# Substitutions in a minibinder against RelA

Target, the bifunctional (p)ppGpp synthase/hydrolase RelA: MKNLIRAIAFAAKKHRNQRRKDHEASPYINHPIALADLLANEASVEDERVLMAAVLHDTVEDTETTGQELAREFGKEVADIVLEVTDDKSLGKAERKRLQIEHAPHISRRAKLVKLADKICNLRDVAASPPAGWDLARRQGYFDWAKAVVDGLRGVHPGLEHIFDEAYKSRPTTD

Starting design, a 64-residue minibinder: QPAPPEFTDVYDIFEFLADYLENNPDADREDVIRYLIYWLRRAIRRGDPSLARVIRLILRIVRQ

Structure prediction before any mutation:
Amino acid sequence: MKNLIRAIAFAAKKHRNQRRKDHEASPYINHPIALADLLANEASVEDERVLMAAVLHDTVEDTETTGQELAREFGKEVADIVLEVTDDKSLGKAERKRLQIEHAPHISRRAKLVKLADKICNLRDVAASPPAGWDLARRQGYFDWAKAVVDGLRGVHPGLEHIFDEAYKSRPTTD
Amino acid sequence: QPAPPEFTDVYDIFEFLADYLENNPDADREDVIRYLIYWLRRAIRRGDPSLARVIRLILRIVRQ
Repeated sequence: MKNLIRAIAFAAKKHRNQRRKDHEASPYINHPIALADLLANEASVEDERVLMAAVLHDTVEDTETTGQELAREFGKEVADIVLEVTDDKSLGKAERKRLQIEHAPHISRRAKLVKLADKICNLRDVAASPPAGWDLARRQGYFDWAKAVVDGLRGVHPGLEHIFDEAYKSRPTTD
Repeated sequence: QPAPPEFTDVYDIFEFLADYLENNPDADREDVIRYLIYWLRRAIRRGDPSLARVIRLILRIVRQ
């Protein structure tokens, strides 16, 4: 509990000026907390390292946070999980999306849990509050890409895989 | 036990809780729940649904 709350405080500080793309421009910290809530309460994941990594999963990608800072603050195991789910920002968006599919079968079990939770929460968010300017084809493409990534994660956690399959049913077919 | 601070965003809540737990090694789950319920009520009264949602998500994690 103490370590998870400390991770949330760290992530909230790092994301303080970042907002979600939803209609309300919600605080960005809502997304990492939603991953931890899904893992703990819907999927019964108790591994604190996985929960902490879920809370921290965008800090290196989206902020000035480094893997070294995470290792110092939360230990190497948590930092390594976060780094496994962090895109290489030197690459263009299309390449990063392709590499998520390619790398998905090869990341660690703990990183697979974080990545799976991330895709579930993002599908739920796109279905409930699509980003501004996203037409039907773009929303469908996002669902298709998320499924391609998750197909590479299969075998890791049947409960989370089922939750993803339920979320995927919200793939839009009409406007 | 310290009074909950006034806050303007979610960062203030979690910074307070992290400092509280660091300075009170004997603090338990119920102490954290009491602070979270206090801030949830204030978020609702202020008409801040995004903050209320965050606090509810954390309450679910803490209560298990």

The site was largely helical. One stretch of the target presented Ile5, Ile8 and Ala9, flanked by Lys2, Lys13 and the loop residue Arg16. Another presented Asn30, Ile33, Asp37 and Asn41. The binder's helix 1 lay along the first stretch and its helix 3 along the second.

All structures and effects described here came from computation, with no experimental measurement. Each step was built on the current lead, initially the starting design.

## 1. E22Y and L57F

The E22Y/L57F variant's predicted binding was on par with the current lead's. On helix 1, Tyr22 gave up the salt bridge from Glu22 to target Lys2. On helix 3, Phe57 kept target Ile33 and Asp37 and exchanged Ala34 for Ala36. The salt bridge appeared dispensable, but neither substitution was kept.

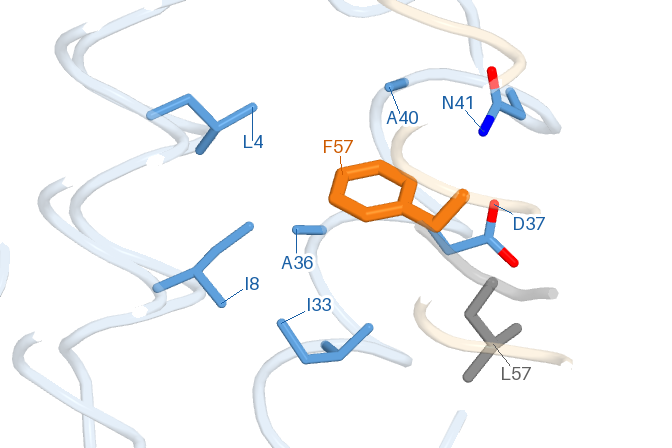
L57F near target Ile33, Ala36 and Asp37, with the old side chain gray, the new one orange and target residues blue. Each close-up shows one of several predicted models, with close polar atoms joined by dashes; some don't hold up in repeat predictions, and the text doesn't count them.

## 2. F14L and L21F

The binder with F14L and L21F was predicted to underperform the current lead. Leu14 still packed against target Ile8 and Ala9 but no longer reached Ile33. Phe21, further along helix 1, kept Leu21's partners, target Lys2 and Ile5. Shorter reach at one position or extra bulk at the other may have spoiled the fit.

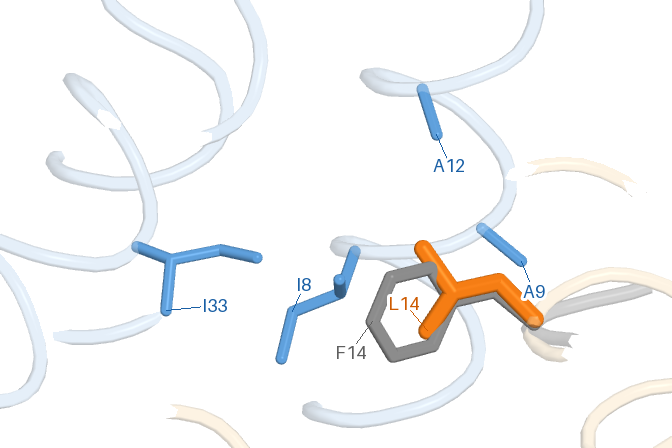
F14L with target Ile8, Ala9, Ala12 and Ile33.

## 3. Y11D and S50L

For predicted binding, Y11D with S50L was strongly detrimental. Asp11 on helix 1 formed a salt bridge with target Arg16 but lost the tyrosine's packing against Lys13. Leu50 on helix 3 stayed against target Pro27 but could not keep the serine's hydrogen bond to Glu24. The new charge pair apparently did not repay these losses.

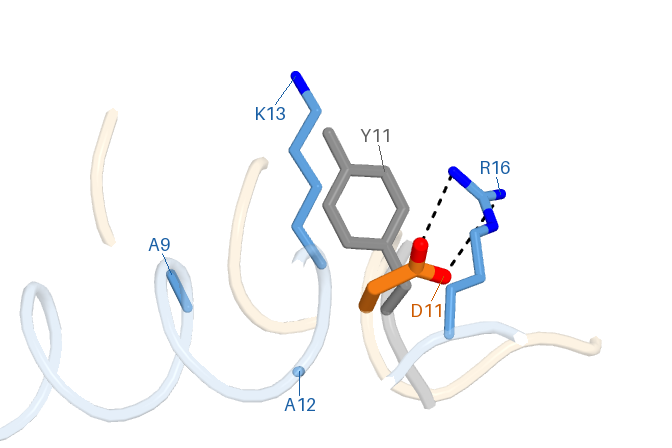
Y11D with target Ala9, Ala12, Lys13 and Arg16.

## 4. Y11I and L21G

Engineered into the current lead, Y11I and L21G greatly loosened predicted binding. Ile11 retained packing against target Lys13 and Arg16 and added Ala12, whereas Gly21 lost target Ile5 and only grazed Lys2. Glycine removes a hydrophobic side chain and tends to destabilize helices, making it the likelier cause.

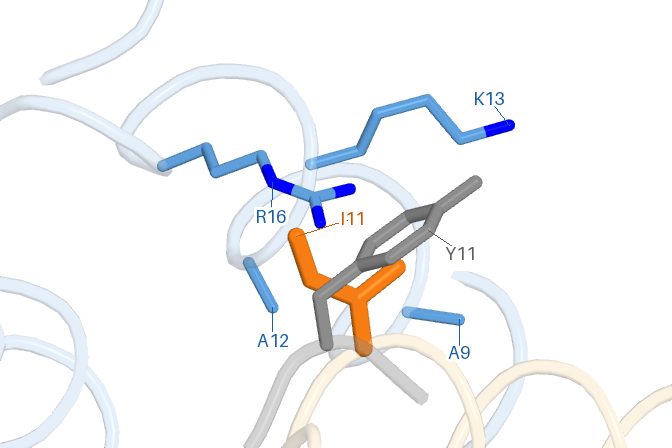
Y11I with target Ala9, Ala12, Lys13 and Arg16.

## 5. D9S and D28L

Predicted binding of the D9S/D28L variant was weaker than the current lead's. Both positions lay in binder loops. Ser9 lost the salt bridge to target Arg16, and Leu28 lost a marginal contact with target Met1. The missing charge pair was a plausible cause, though Asp28 may also have supported the binder's own structure.

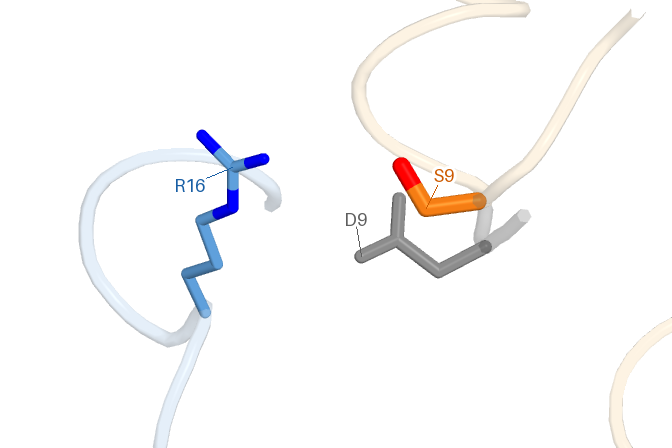
D9S beside target Arg16.

## 6. L21F and R29P

The binder with L21F and R29P fell far short of the current lead in predicted binding. Phe21 still met target Lys2 and Ile5, and Pro29 on helix 2 met target Met1 as the arginine had. However, binder Val10 lost target Ile29, and binder Tyr11 shifted from Lys13 toward Pro27. The bulky ring or rigid proline may have altered how the binder sat.

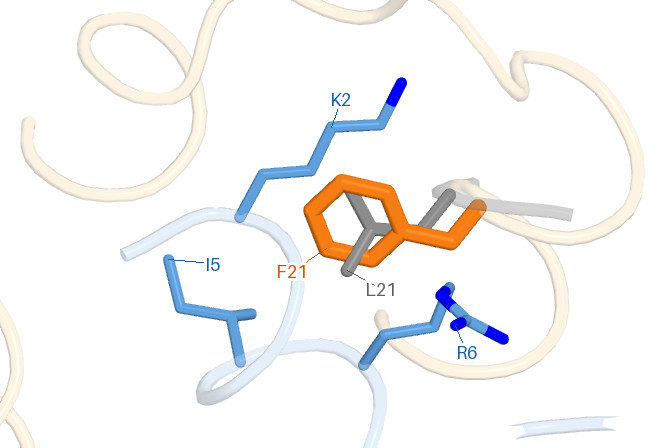
L21F with target Lys2, Ile5 and Arg6, the old binder laid onto the new pose.

## 7. A18V and V62I

In the binding prediction, A18V with V62I was neutral. Val18 on helix 1 turned glancing contacts with target Ile5 and Arg6 into packing, while Ile62 on helix 3 only brushed target Met1, as before. The added contact brought no net gain, and neither substitution was kept.

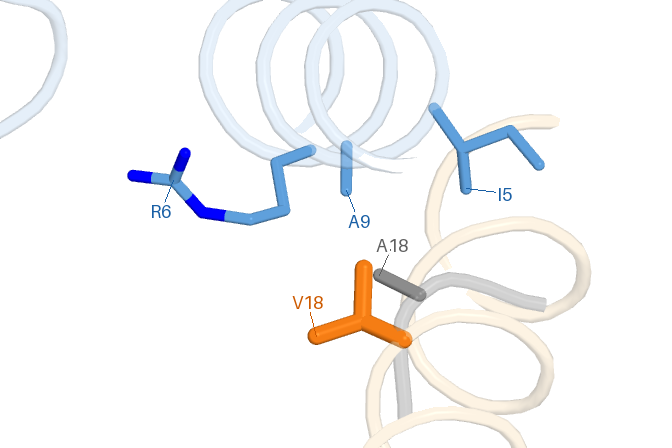
A18V with target Ile5, Arg6 and Ala9.

## 8. E15M and L21R

Introducing E15M and L21R sharply loosened predicted binding. Met15 on helix 1, like the glutamate, hardly touched target Ala9. Arg21 lost the leucine's packing against target Lys2 and Ile5. A positive side chain probably suited neither the hydrophobic isoleucine nor the like-charged lysine.

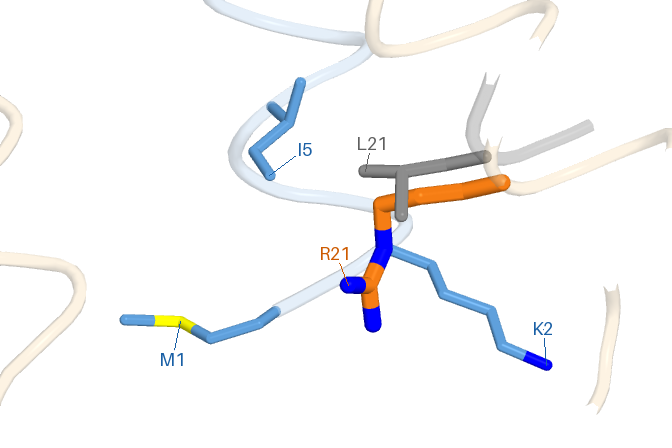
L21R with target Met1, Lys2 and Ile5.

## 9. F14M and E22F

The F14M/E22F variant was predicted to bind more strongly than the current lead. Met14 kept target Ile8 and Ala9 and exchanged Ile33 for Ile5. Phe22 only skimmed target Lys2, with no salt bridge, while binder Gln64 gained packing against target Ala40. Flexible methionine may have fitted the hydrophobic patch better than a rigid ring, although its effect was not isolated. Both substitutions were carried forward in the new lead.

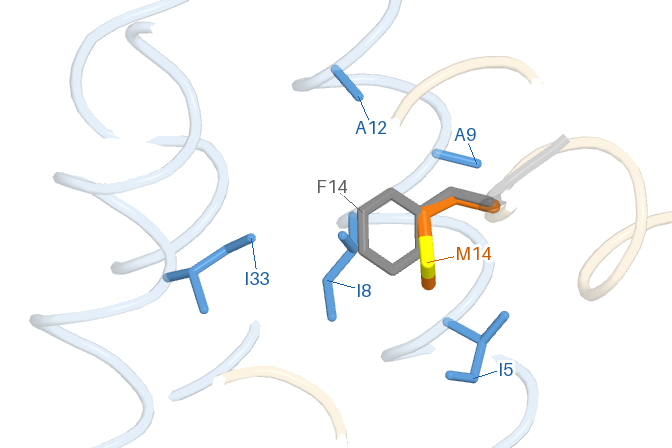
F14M with target Ile5, Ile8, Ala9, Ala12 and Ile33.

## 10. Y11Q and R60G

The binder with Y11Q and R60G trailed the current lead in predicted binding. Gln11 kept the tyrosine's contacts with target Ala12, Lys13 and Arg16, but binder Asp9 lost its salt bridge to Arg16. On helix 3, Gly60 preserved a backbone hydrogen bond to target Asn41 but lost the arginine's packing and salt bridge with Asp37. The missing charge pairs probably contributed.

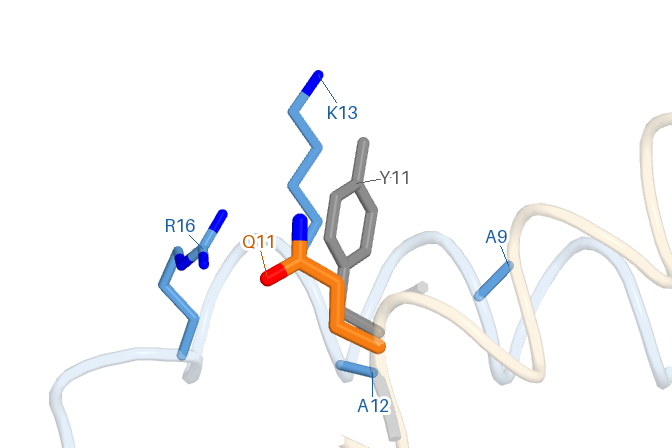
Y11Q with target Ala9, Ala12, Lys13 and Arg16.

## 11. A3R and F16W

As far as predicted binding went, A3R with F16W was neutral. Neither binder position 3, in the N-terminal loop, nor position 16, on helix 1, had a lasting target contact before or after. That probably explained their tolerance of larger side chains. The lead was unchanged.

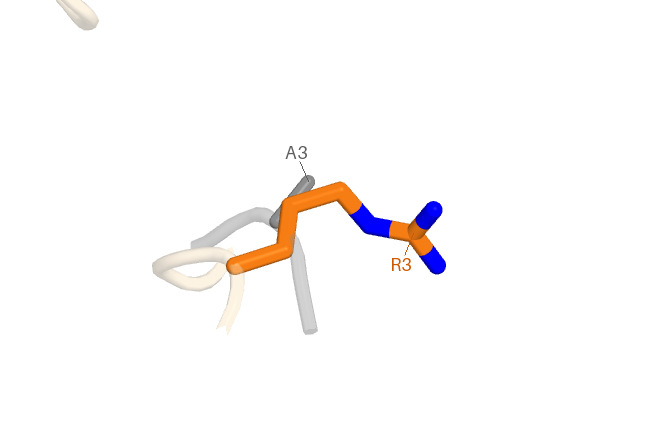
A3R, with no target residue close enough to draw.

## 12. D28L and R60E

Built into the current lead, D28L and R60E greatly weakened predicted binding. Leu28 grazed target Met1 much as the aspartate had. Glu60 kept the backbone hydrogen bond to target Asn41 but placed a negative charge beside target Asp37. Turning attraction into repulsion was the likeliest explanation.

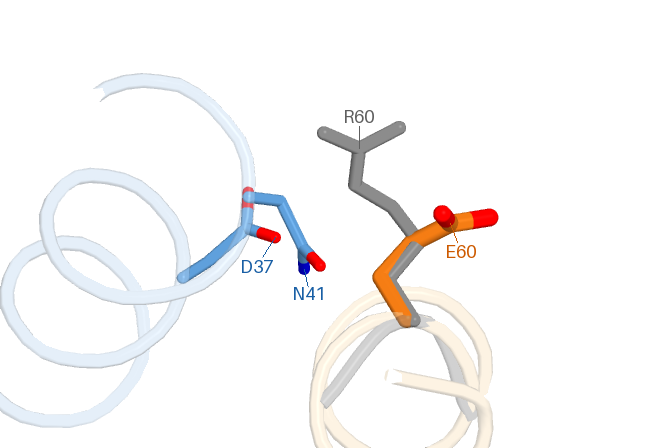
R60E with target Asp37 and Asn41.

## 13. M14E and R60Y

Predicted binding of the M14E/R60Y variant was far weaker than the current lead's. No reliable pose emerged, so new contacts could not be assigned. Glu14 put a charge where methionine had packed against target Ile5, Ile8 and Ala9, and Tyr60 removed the positive partner of target Asp37. Either could have undermined the interface.

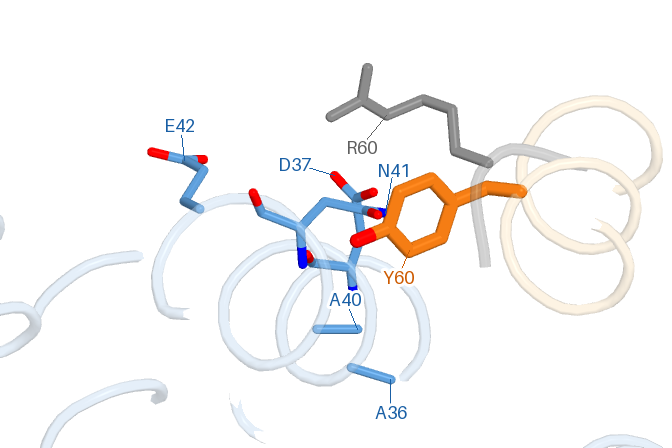
R60Y with target Ala36, Asp37, Ala40, Asn41 and Glu42, the variant laid onto the earlier design's pose.

## 14. D28S and L57F

The binder with D28S and L57F was predicted to underperform the current lead. Ser28 lost the faint contact with target Met1, while Phe57 kept target Ile33 and added Asp37. These contacts did not explain the decline. Since L57F had been tolerated in step 1, in a different background, suspicion fell tentatively on the loss of binder Asp28.

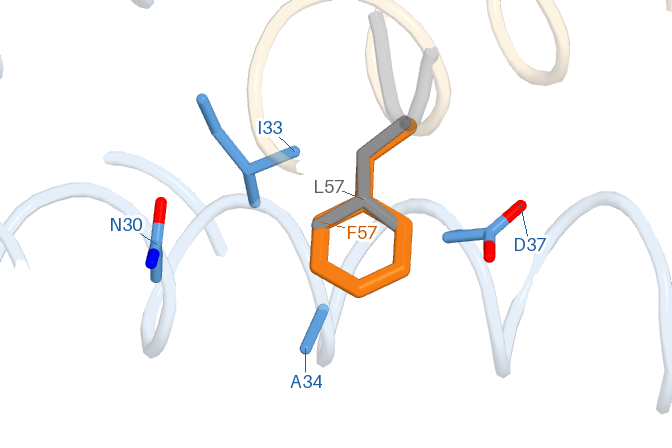
L57F with target Asn30, Ile33, Ala34 and Asp37.

## 15. F7Y and Q64A

For predicted binding, F7Y with Q64A made little difference. Binder loop position 7 had no persistent target contact with either ring. At the C-terminus, Ala64 reduced the glutamine's packing against target Ala40 to a light touch, suggesting that this contact contributed little. Neither substitution was kept.

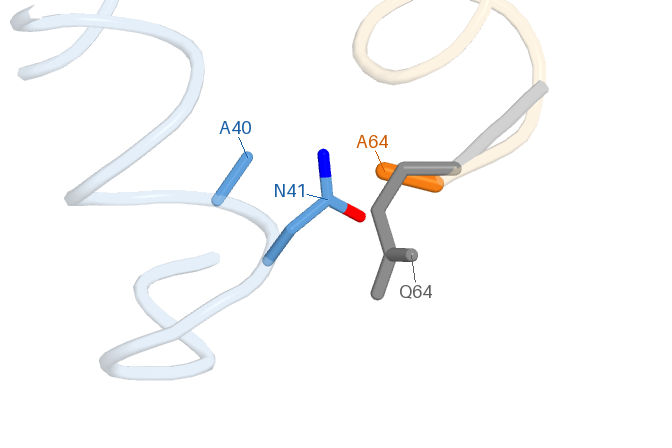
Q64A with target Ala40 and Asn41.

## 16. E15V and L17Q

Placed in the current lead, E15V and L17Q preserved predicted binding. Val15 remained at the fringe of target Ala9, and Gln17 packed against target Ile5, which the leucine had only brushed. These helix 1 positions seemed peripheral enough to accept changes in polarity. The lead stayed as it was.

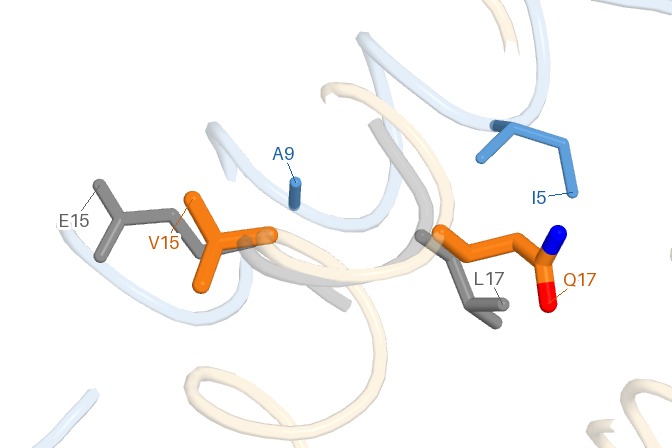
L17Q and E15V with target Ile5 and Ala9.

## 17. V54Q and L57T

The V54Q/L57T variant's predicted binding was stronger than the current lead's. On helix 3, Gln54 replaced the valine's packing against target Asn30 with a hydrogen bond. Thr57 kept target Ile33 and added Asp37, while binder Ile58 lost Ile33. An amide partner for Asn30 and a small polar residue near Asp37 may have suited this partly polar surface, though their effects were not separated. Both were carried forward in the new lead.

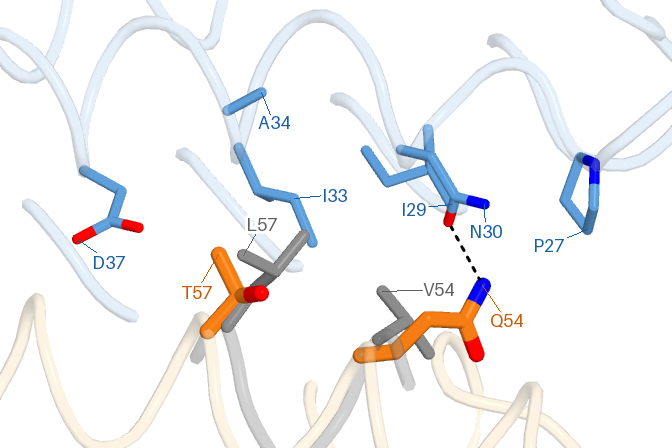
L57T and V54Q with target Pro27, Ile29, Asn30, Ile33, Ala34 and Asp37.

## 18. M14F and Q54V

The binder with M14F and Q54V was predicted to bind far more weakly than the current lead. Phe14 kept target Ile8 and Ala9 but lost Ile5, and Val54 lost the hydrogen bond to target Asn30. Binder Ile61 also lost target Ile33, while Ile58 regained it. Because binder Phe22 and Thr57 were still present, the result suggested that Met14, Gln54 or both mattered to the earlier gains.

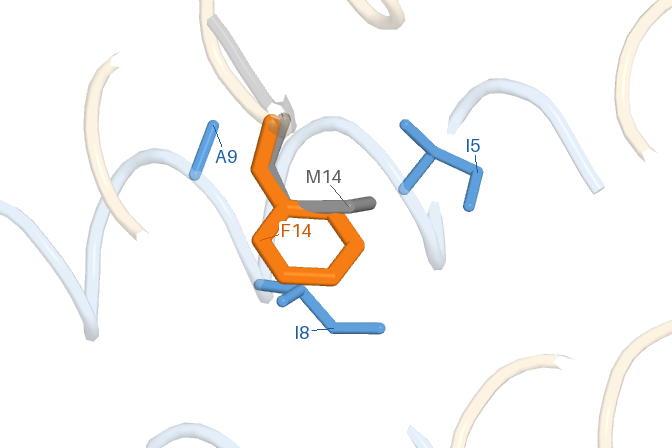
M14F with target Ile5, Ile8 and Ala9.

## The final design

The best design came from step 17 and carried F14M, E22F, V54Q and L57T. Its predicted binding was far stronger than the starting design's, and its interface was modelled with confidence.

Final sequence: QPAPPEFTDVYDIMEFLADYLFNNPDADREDVIRYLIYWLRRAIRRGDPSLARQIRTILRIVRQ

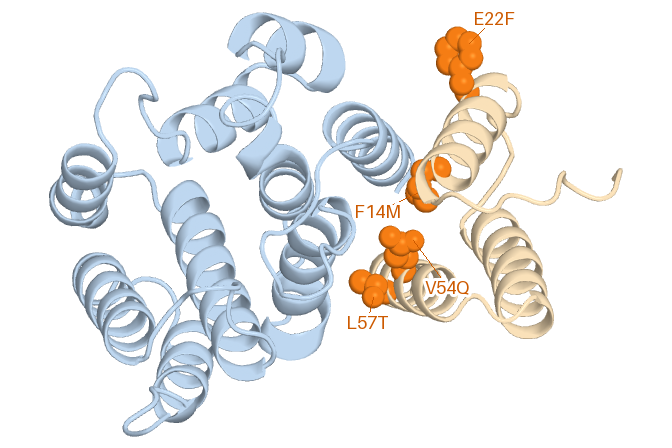
The final complex, with the target pale blue, the binder pale orange and side chains that differ from the start shown as orange spheres.

## What the target wants from a binder

Substitutions always came in pairs, so individual preferences remained inferences. On binder helix 1, the predictions favored flexible, hydrophobic Met14 against target Ile5, Ile8 and Ala9, and Leu21 against target Lys2 and Ile5. They also favored keeping Tyr11 along target Lys13 and Arg16. Acidic binder Asp9 and Asp12 paired with that arginine, whereas a salt bridge to target Lys2 appeared unnecessary.

On binder helix 3, the predictions favored hydrogen-bonding Gln54 at target Asn30, small Thr57 against target Ile33 and Asp37, and positive Arg60 opposite Asp37. Binder Ile61, never varied, supplied hydrophobic packing against target Leu4, Ile33 and Ala36.

The predictions argued against a negative charge at binder position 14 or 60, and against glycine, arginine or phenylalanine at 21. Every variant lacking binder Asp28 also fared worse, despite its scant target contact. Extra contacts at the edge of the site brought no predicted gain.